The target was the electron transport protein SCO1/SenC from Rhodobacterales.

Target sequence: MRRLIAPLIATLTLAAPVAAHDGAHAPAPPREVALAEEPLALPNLPVTDRHGMRGGFRDMVGGSSSVILSFSYTACESLCNVTNALLSVVDAGLEADPNAELRIVTVAIDARRDTPEALDAEAEALSASPHWLWLTGGARGTRPLLDLLRFPPAAIEDHDPVFLVGRPCRGRFTRIVGLPDPDRLIALAEAQPPCSG

Starting nanobody, numbered sequentially along the chain: EVKLVESGGGLVQPGGSLRLSCAASGFTVSDSNNGWYRQTPGKQRDLVADILVDGDTDYGDSVKGRFTISRDNTKNTVYLQMNSLKPEDTAVYYCAAFVLSSLPLRYWGQGTQVTVSS

A model of the two together, with the target as the first chain:
Amino acid sequence: MRRLIAPLIATLTLAAPVAAHDGAHAPAPPREVALAEEPLALPNLPVTDRHGMRGGFRDMVGGSSSVILSFSYTACESLCNVTNALLSVVDAGLEADPNAELRIVTVAIDARRDTPEALDAEAEALSASPHWLWLTGGARGTRPLLDLLRFPPAAIEDHDPVFLVGRPCRGRFTRIVGLPDPDRLIALAEAQPPCSG
Amino acid sequence: EVKLVESGGGLVQPGGSLRLSCAASGFTVSDSNNGWYRQTPGKQRDLVADILVDGDTDYGDSVKGRFTISRDNTKNTVYLQMNSLKPEDTAVYYCAAFVLSSLPLRYWGQGTQVTVSS
């Protein structure tokens, strides 16, 4: 009897807010990513690209470009696929922008699996643009490179995706743990401070 | 308007020599990592030789000791000297440059045919 009137009144008051209010009932959560800035000077360690050409890591990434660093291994059928699919969307946006000063760099994490030929096949399957660089440290250089980039050892499927976003001339990168929306990743990369000068 | 133009290909007998040239414009070859690649029908391009910005060189196993990559900064040109040519060296040869700039990118030439046949 009294309870029917109270629910009706409460229902009418809910017309004002859309249920935003009481943390008692939340809408579907947005995807959460963890961001933290860290000092990082890119090492100029020897690397090989998807075409077998050698170079220095810092030299090939470039000092003035805003860069999205990603970590992957070829023939991955799980988390790497999701990461690479996200980066394909980002890459298509960069290719469509004639003023893009951004680039994507995928660093190979398994030198035994990730030969230049395997990287090329993966990049071809993803229709990777010239803005998307694929690099391996090879058998001797992969571990030192990953250590300097602070990428944790062992199986990628045991960890959330990691991205590093920054402009190398600044000596600082934003570490992203998790899977951001493509537009958010681009916006973060575009917001990186310019080189001093 | 980066451009790479290969020349010097042709027909040569086994044991012969050719010198390929890659004339560059729109950048300075001393500010790039340069390579020569080759491709046969139905196969991927294979790296034959590269030369880094510091002058360090490397070669594919099948051509080591027979081929020499070099750079002439006054002519802005990259060369591939090919000696002791074999029928299996028959391919289209491509020049490539990874231009080291604020936005480093790779560029390809159109290719030049090398045919080693008696």

All structures and binding outcomes described here were computed predictions, not measured results.

The first candidate was N34F/R106G. In the binder, Asn34 of CDR1 only grazed target Met53, while Arg106 of CDR3 formed a salt bridge with target Asp49 and lay against His51. The pair ranked worse than the starting design. The nanobody took a different pose, with the Gly106 backbone hydrogen-bonded to target Asp147 and no stable contact for Phe34. Losing the side chain at 106 may have removed an anchor.

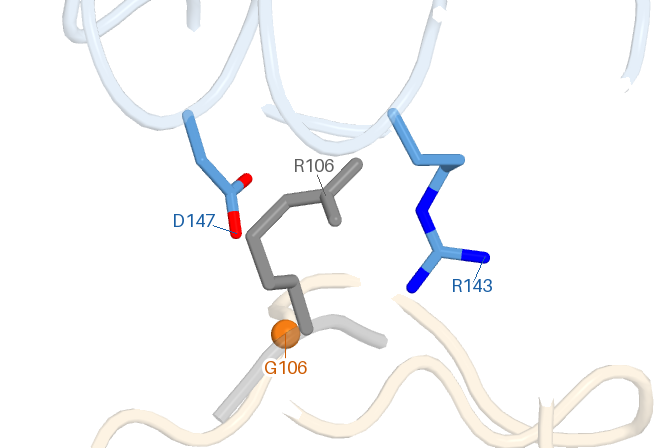
R106G near target Arg143 and Asp147, with the old binder laid onto the new pose, the old side chain in gray, the new residue in orange and target residues in blue. Dashes in these pictures mark polar contacts in a single prediction; the discussion ignores those that don't recur across predictions.

N33Q/L100I changed Asn33 in CDR1, which brushed target Met53, Arg54 and Gly55, and Leu100 in CDR3, which rested on target Asp59. This was a far poorer predicted binder. No reliable pose emerged, so the cause stayed unclear.

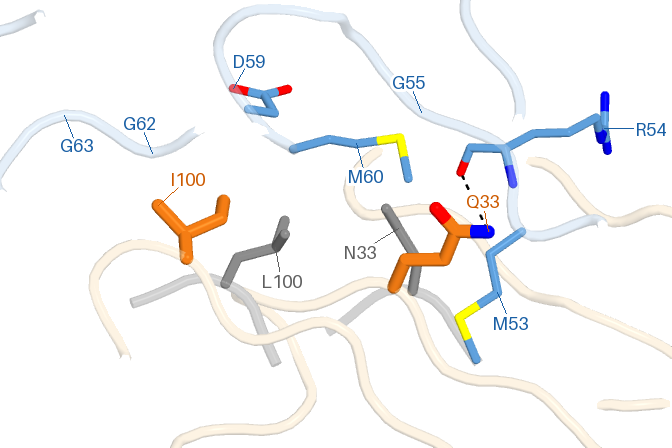
N33Q/L100I with target Met53, Arg54, Gly55, Asp59 and Met60.

N34Q/L105Y altered Asn34, at the edge of target Met53, and CDR3's Leu105, which sat against target Pro130. It ranked far worse and could not be placed with confidence. Tyrosine may have been too bulky beside the proline, though Gln34 could also have contributed.

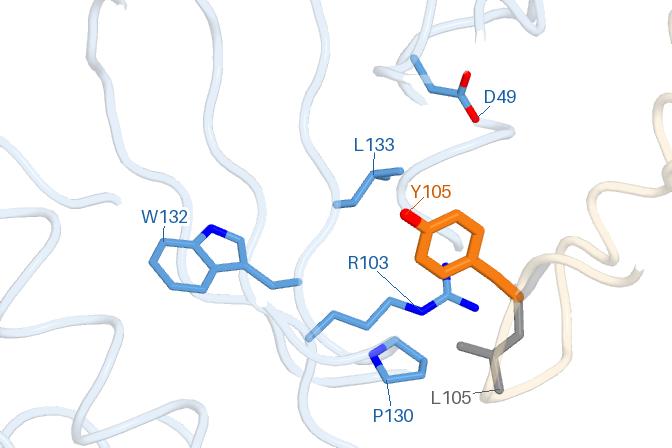
L105Y with target Pro130, Trp132 and Leu133.

N34W/P104Y paired another substitution at Asn34 with one at Pro104. This CDR3 proline nestled against target Met60, Val61, Gly62 and Arg103, and its backbone hydrogen-bonded to that arginine. The modelled interaction got much weaker, with no dependable pose. Proline's compact, rigid ring plausibly both fitted this surface and shaped the loop, but its loss was not tested alone.

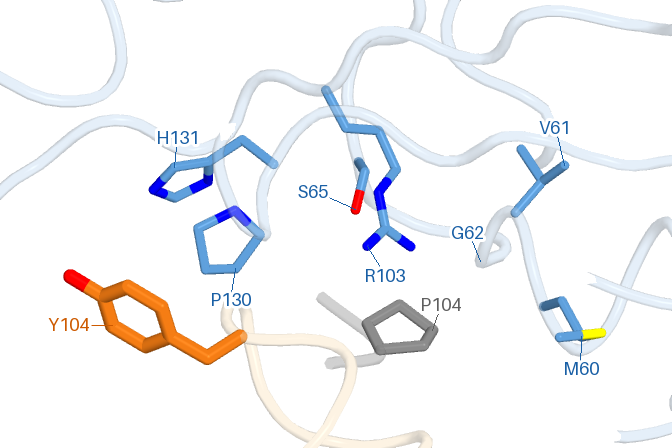
P104Y laid onto the earlier pose, with target Met60, Val61, Gly62 and Arg103.

L52D/L100F replaced Leu52 in CDR2, which leaned on target Arg54, and Leu100, which contacted target Asp59. The candidate was predicted to bind more tightly and became the current lead. Phe100 reached both Asp59 and Met60, whereas Asp52 made no lasting contact. Elsewhere, binder Asn33 gained contact with target Met53 and a hydrogen bond to the Arg54 backbone, and framework Gln44 bonded to target Asp120. Binder Tyr37 lost its contact with Met53, Asp50 its bond to the Arg54 backbone, and Asp56 its salt bridge to Arg54. An aromatic ring against methionine was a plausible source of the gain, although this pair alone could not establish that.

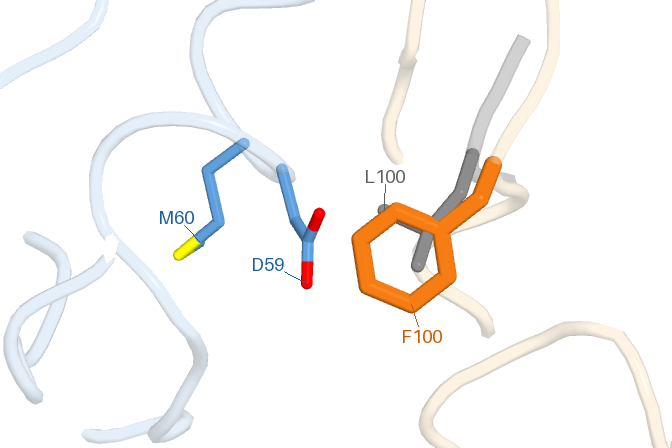
L100F with target Asp59 and Met60.

D58W, made on that new lead, replaced a CDR2 aspartate that formed a salt bridge with target Arg54. The calculation disfavored it. Trp58 lay against the arginine, but this packing apparently did not make up for the lost charge pairing.

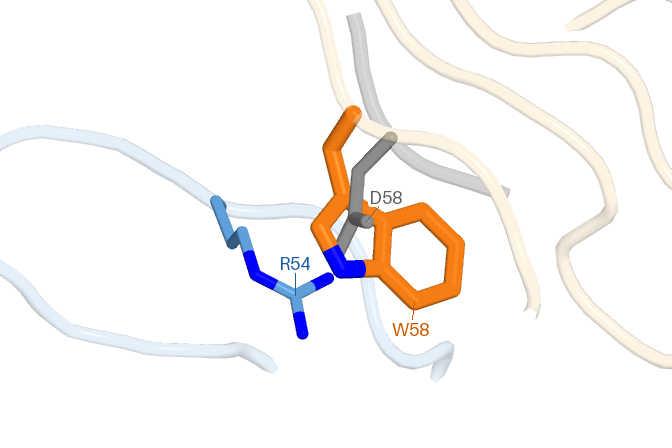
D58W with target Arg54.

L105F changed only Leu105, which in the current lead touched target Pro130 and His131. Predicted binding was far weaker, and no pose was trustworthy. Since phenylalanine is also hydrophobic, the problem was probably size or shape, consistent with the earlier tyrosine at this position.

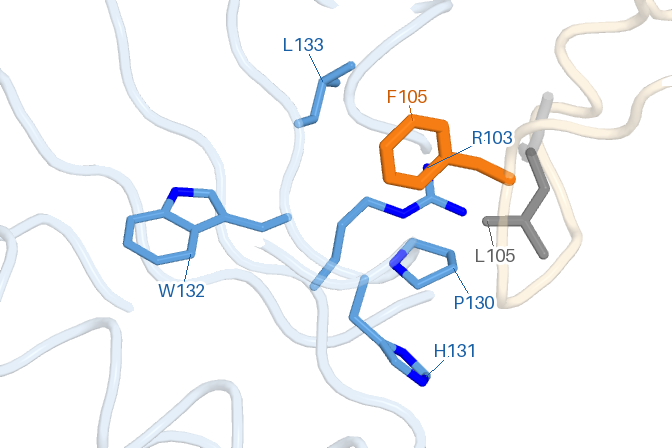
L105F with target Pro130, His131 and Leu133.

D58G/F98R replaced Asp58, the partner of target Arg54, and Phe98 in CDR3, which packed against target Met60 and Leu133. It ranked far worse, without a convincing placement. Putting a charge against two nonpolar side chains was likely costly, on top of any penalty for losing the aspartate.

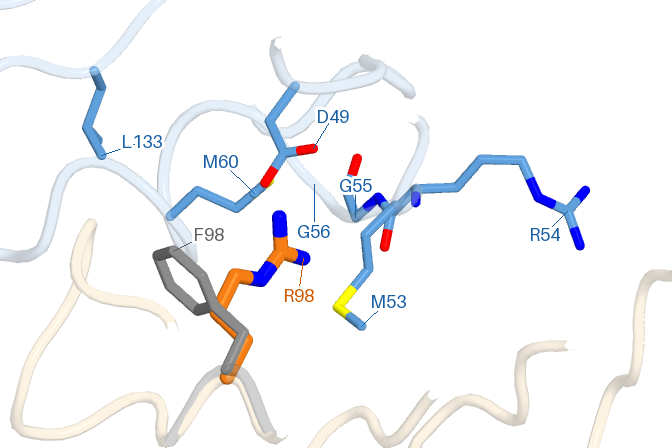
F98R laid onto the earlier pose, with target Met53, Met60 and Leu133.

D58R/R106H involved two salt bridges, from Asp58 to target Arg54 and from Arg106 to target Asp49. Arg106 also lay along target His51 and Met53. The result was a much poorer predicted binder. Arg58 hydrogen-bonded to the backbone of target Gly52 but pressed its positive charge close to Arg54, a likely source of repulsion. His106 bonded to Asp49 and touched His51 but no longer Met53. Binder Leu47 and Leu105 also lost contact with target Gly52 and Pro130, respectively.

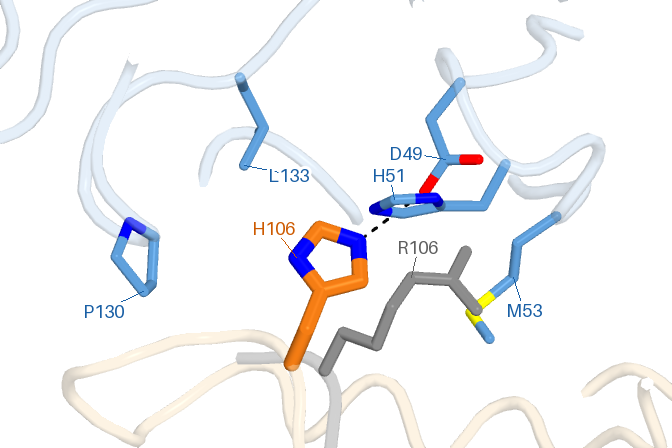
R106H with target Asp49, His51 and Met53.

F100M/P104N changed two CDR3 residues that together covered the target from Asp59 to Gly62. It was strongly disfavored by the calculation. Met100 still touched Asp59 and Met60. Asn104 kept the backbone bond to target Arg103 but exchanged proline's packing for hydrogen bonds to the Asp59 and Met60 backbones, while binder Gln44 lost its bond to target Asp120. New hydrogen bonds must compete with water, so they may have been poor compensation for a snug nonpolar fit.

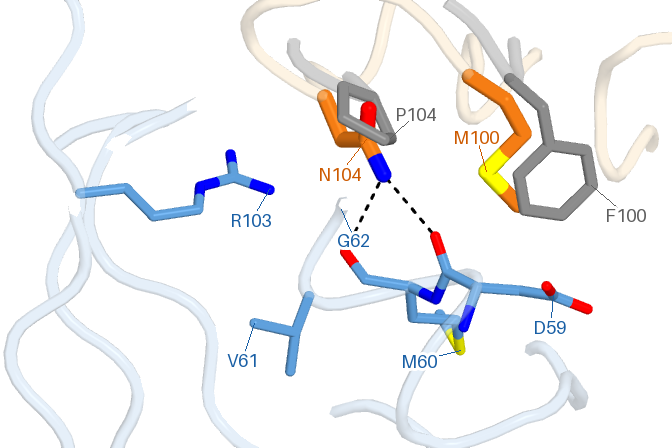
F100M/P104N with target Asp59, Met60, Val61, Gly62 and Arg103.

D58Y/S102G replaced the salt-bridging Asp58 along with Ser102 in CDR3, whose backbone hydrogen-bonded to target Ser64. The modelled interaction weakened greatly. Tyr58 hardly reached target Arg54, Gly102 only skimmed Ser64, and binder Pro104 lost contact with target Val61. Glycine may have loosened the loop, compounding the loss of charge at 58.

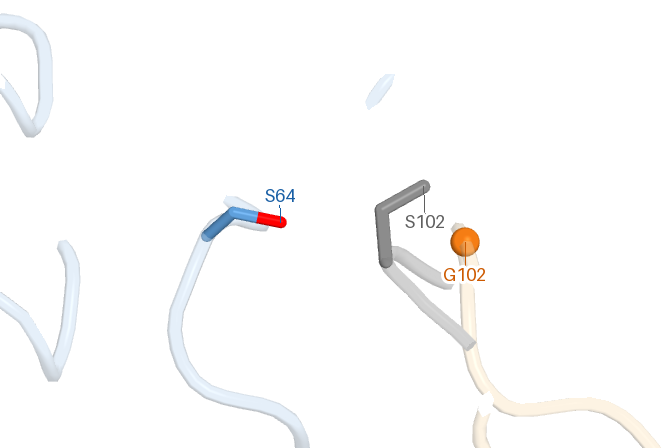
S102G with target Ser64.

D58W/L103Q again changed Asp58, this time with CDR3's Leu103, which rested on target Arg103 and His131. It ranked far worse. Trp58 lay on target Arg54, and Gln103 hydrogen-bonded to target His131 and the backbone of Ala100. Because D58W alone had cost less, leucine's packing seemed more valuable than these polar contacts.

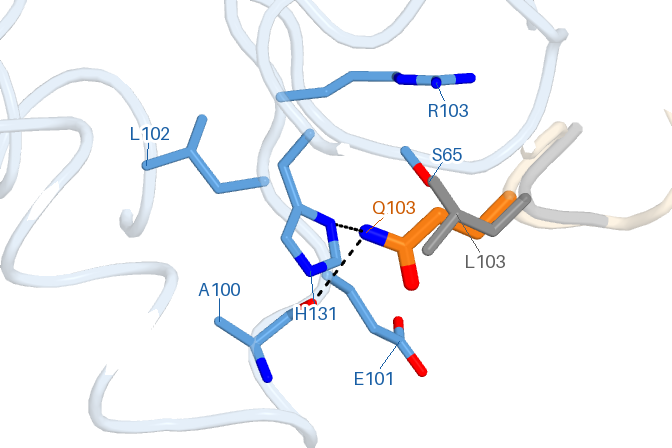
L103Q with target Ala100, Arg103 and His131.

D58Y/S102Q revisited the binder residues that engaged target Arg54 and Ser64. It was predicted to bind far more weakly. With no reliable pose, the effects of the lost aspartate and the longer side chain at 102 could not be separated.

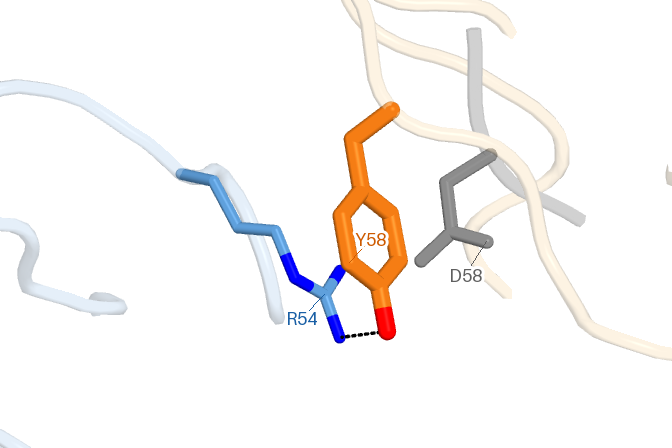
D58Y with target Arg54.

R106Q changed just the arginine that bridged to target Asp49 and lay along His51 and Met53. The calculation heavily disfavored it and settled on no clear pose. Glutamine is shorter and neutral yet still polar, so either lost charge or poorer packing could have been responsible.

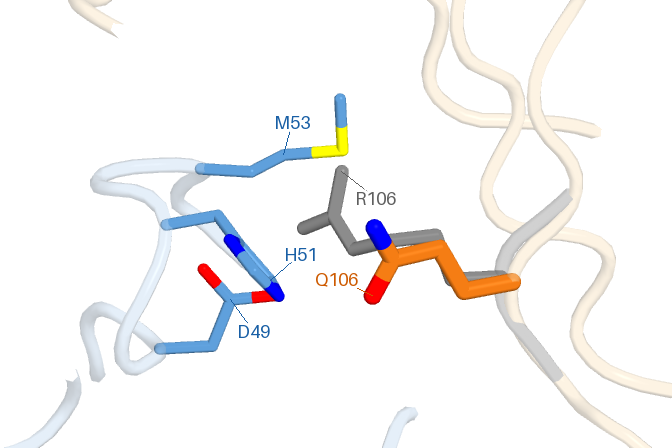
R106Q laid onto the earlier pose, with target Asp49, His51 and Met53.

N33F/D58W replaced two partners of target Arg54: Asn33, which bonded to its backbone and also touched Met53, and Asp58, which paired with its charge. This was a far poorer predicted binder, and its placement was uncertain. The drop exceeded that of D58W alone, suggesting that asparagine's small size or hydrogen bond mattered.

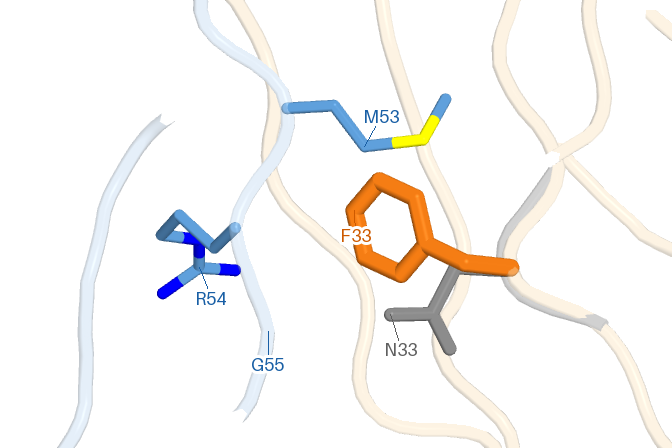
N33F laid onto the earlier pose, with target Met53, Arg54 and Gly55.

N34H altered a residue with only a glancing contact to target Met53. It ranked far worse. His34 was just as marginal at the interface, so the contacts did not explain the result.

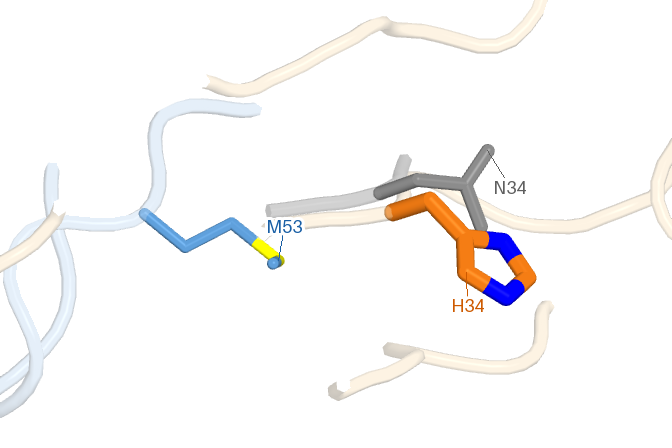
N34H with target Met53.

N34M/R106M put methionine in place of both Asn34, near target Met53, and Arg106, which engaged target Asp49, His51 and Met53. The modelled interaction got stronger, and this candidate became the current lead. Met34 still only grazed Met53, while Met106 kept the packing on His51 and Met53 without the salt bridge. The charge was therefore dispensable in this combination. A long, flexible, nonpolar side chain may have preserved what glutamine could not, but neither methionine was tested alone.

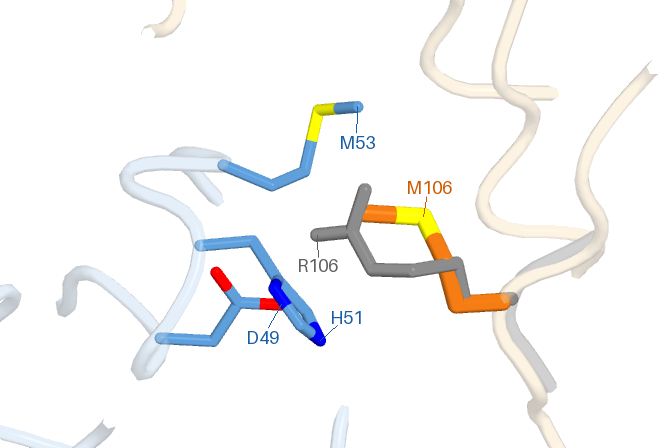
R106M with target Asp49, His51 and Met53.

D52L, made on the lead with both methionines, returned Asp52, which had no stable target contact, to the starting leucine. It was a better predicted binder and was kept. Leu52 again lay against target Arg54, and binder Asp56 regained its salt bridge to that residue. Leucine probably supported the arginine's hydrocarbon stem, whereas another aspartate may have crowded an already acidic loop with charge. This also suggested that L100F had supplied the gain in L52D/L100F.

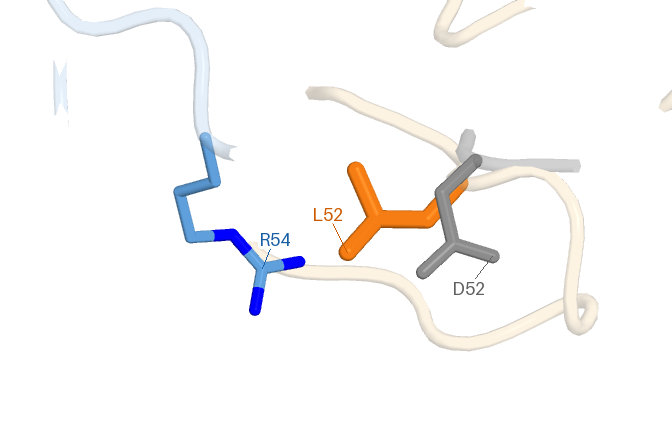
D52L with target Arg54.

That candidate was the best overall. It differed from the start by N34M/L100F/R106M and ranked far better, with a confidently predicted interface.

Final sequence: EVKLVESGGGLVQPGGSLRLSCAASGFTVSDSNMGWYRQTPGKQRDLVADILVDGDTDYGDSVKGRFTISRDNTKNTVYLQMNSLKPEDTAVYYCAAFVFSSLPLMYWGQGTQVTVSS

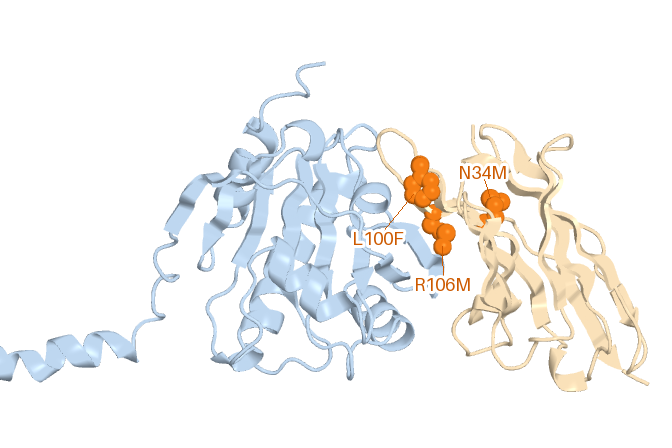
The whole final complex, with the target in pale blue, the binder in pale orange and the side chains that differ from the start as orange spheres.

Against this target, the predictions favored a largely nonpolar CDR3 with well-matched shapes. Phe98 covered target Met60 and Leu133, Phe100 covered Asp59 and Met60, and Pro104 fitted along Met60 to Gly62. Leu103 and Leu105 met target Arg103, Pro130 and His131. Position 106 appeared to need a long side chain against target His51 and Met53, with methionine favored when accompanied by Met34.

Around target Arg54, the calculations preferred acidic partners at binder positions 50 and 56, leucine at 52, and Asn33 bonding to the backbone. Keeping Asp58 was favored in every comparison, although its salt bridge was not among the final contacts. Framework residues, never varied, completed the interface: Tyr37 and Trp108 on target His51, Leu47 on Gly52, and Gln44 on Glu117 and Asp120.

The clearest things to avoid, each disfavored on its own, were N34H, D58W, L105F and R106Q. Paired substitutions also argued, less directly, against positive charge at binder positions 58 and 98, a bulky ring at 33, replacing Ser102, and trading the packing of Leu103 or Pro104 for hydrogen bonds.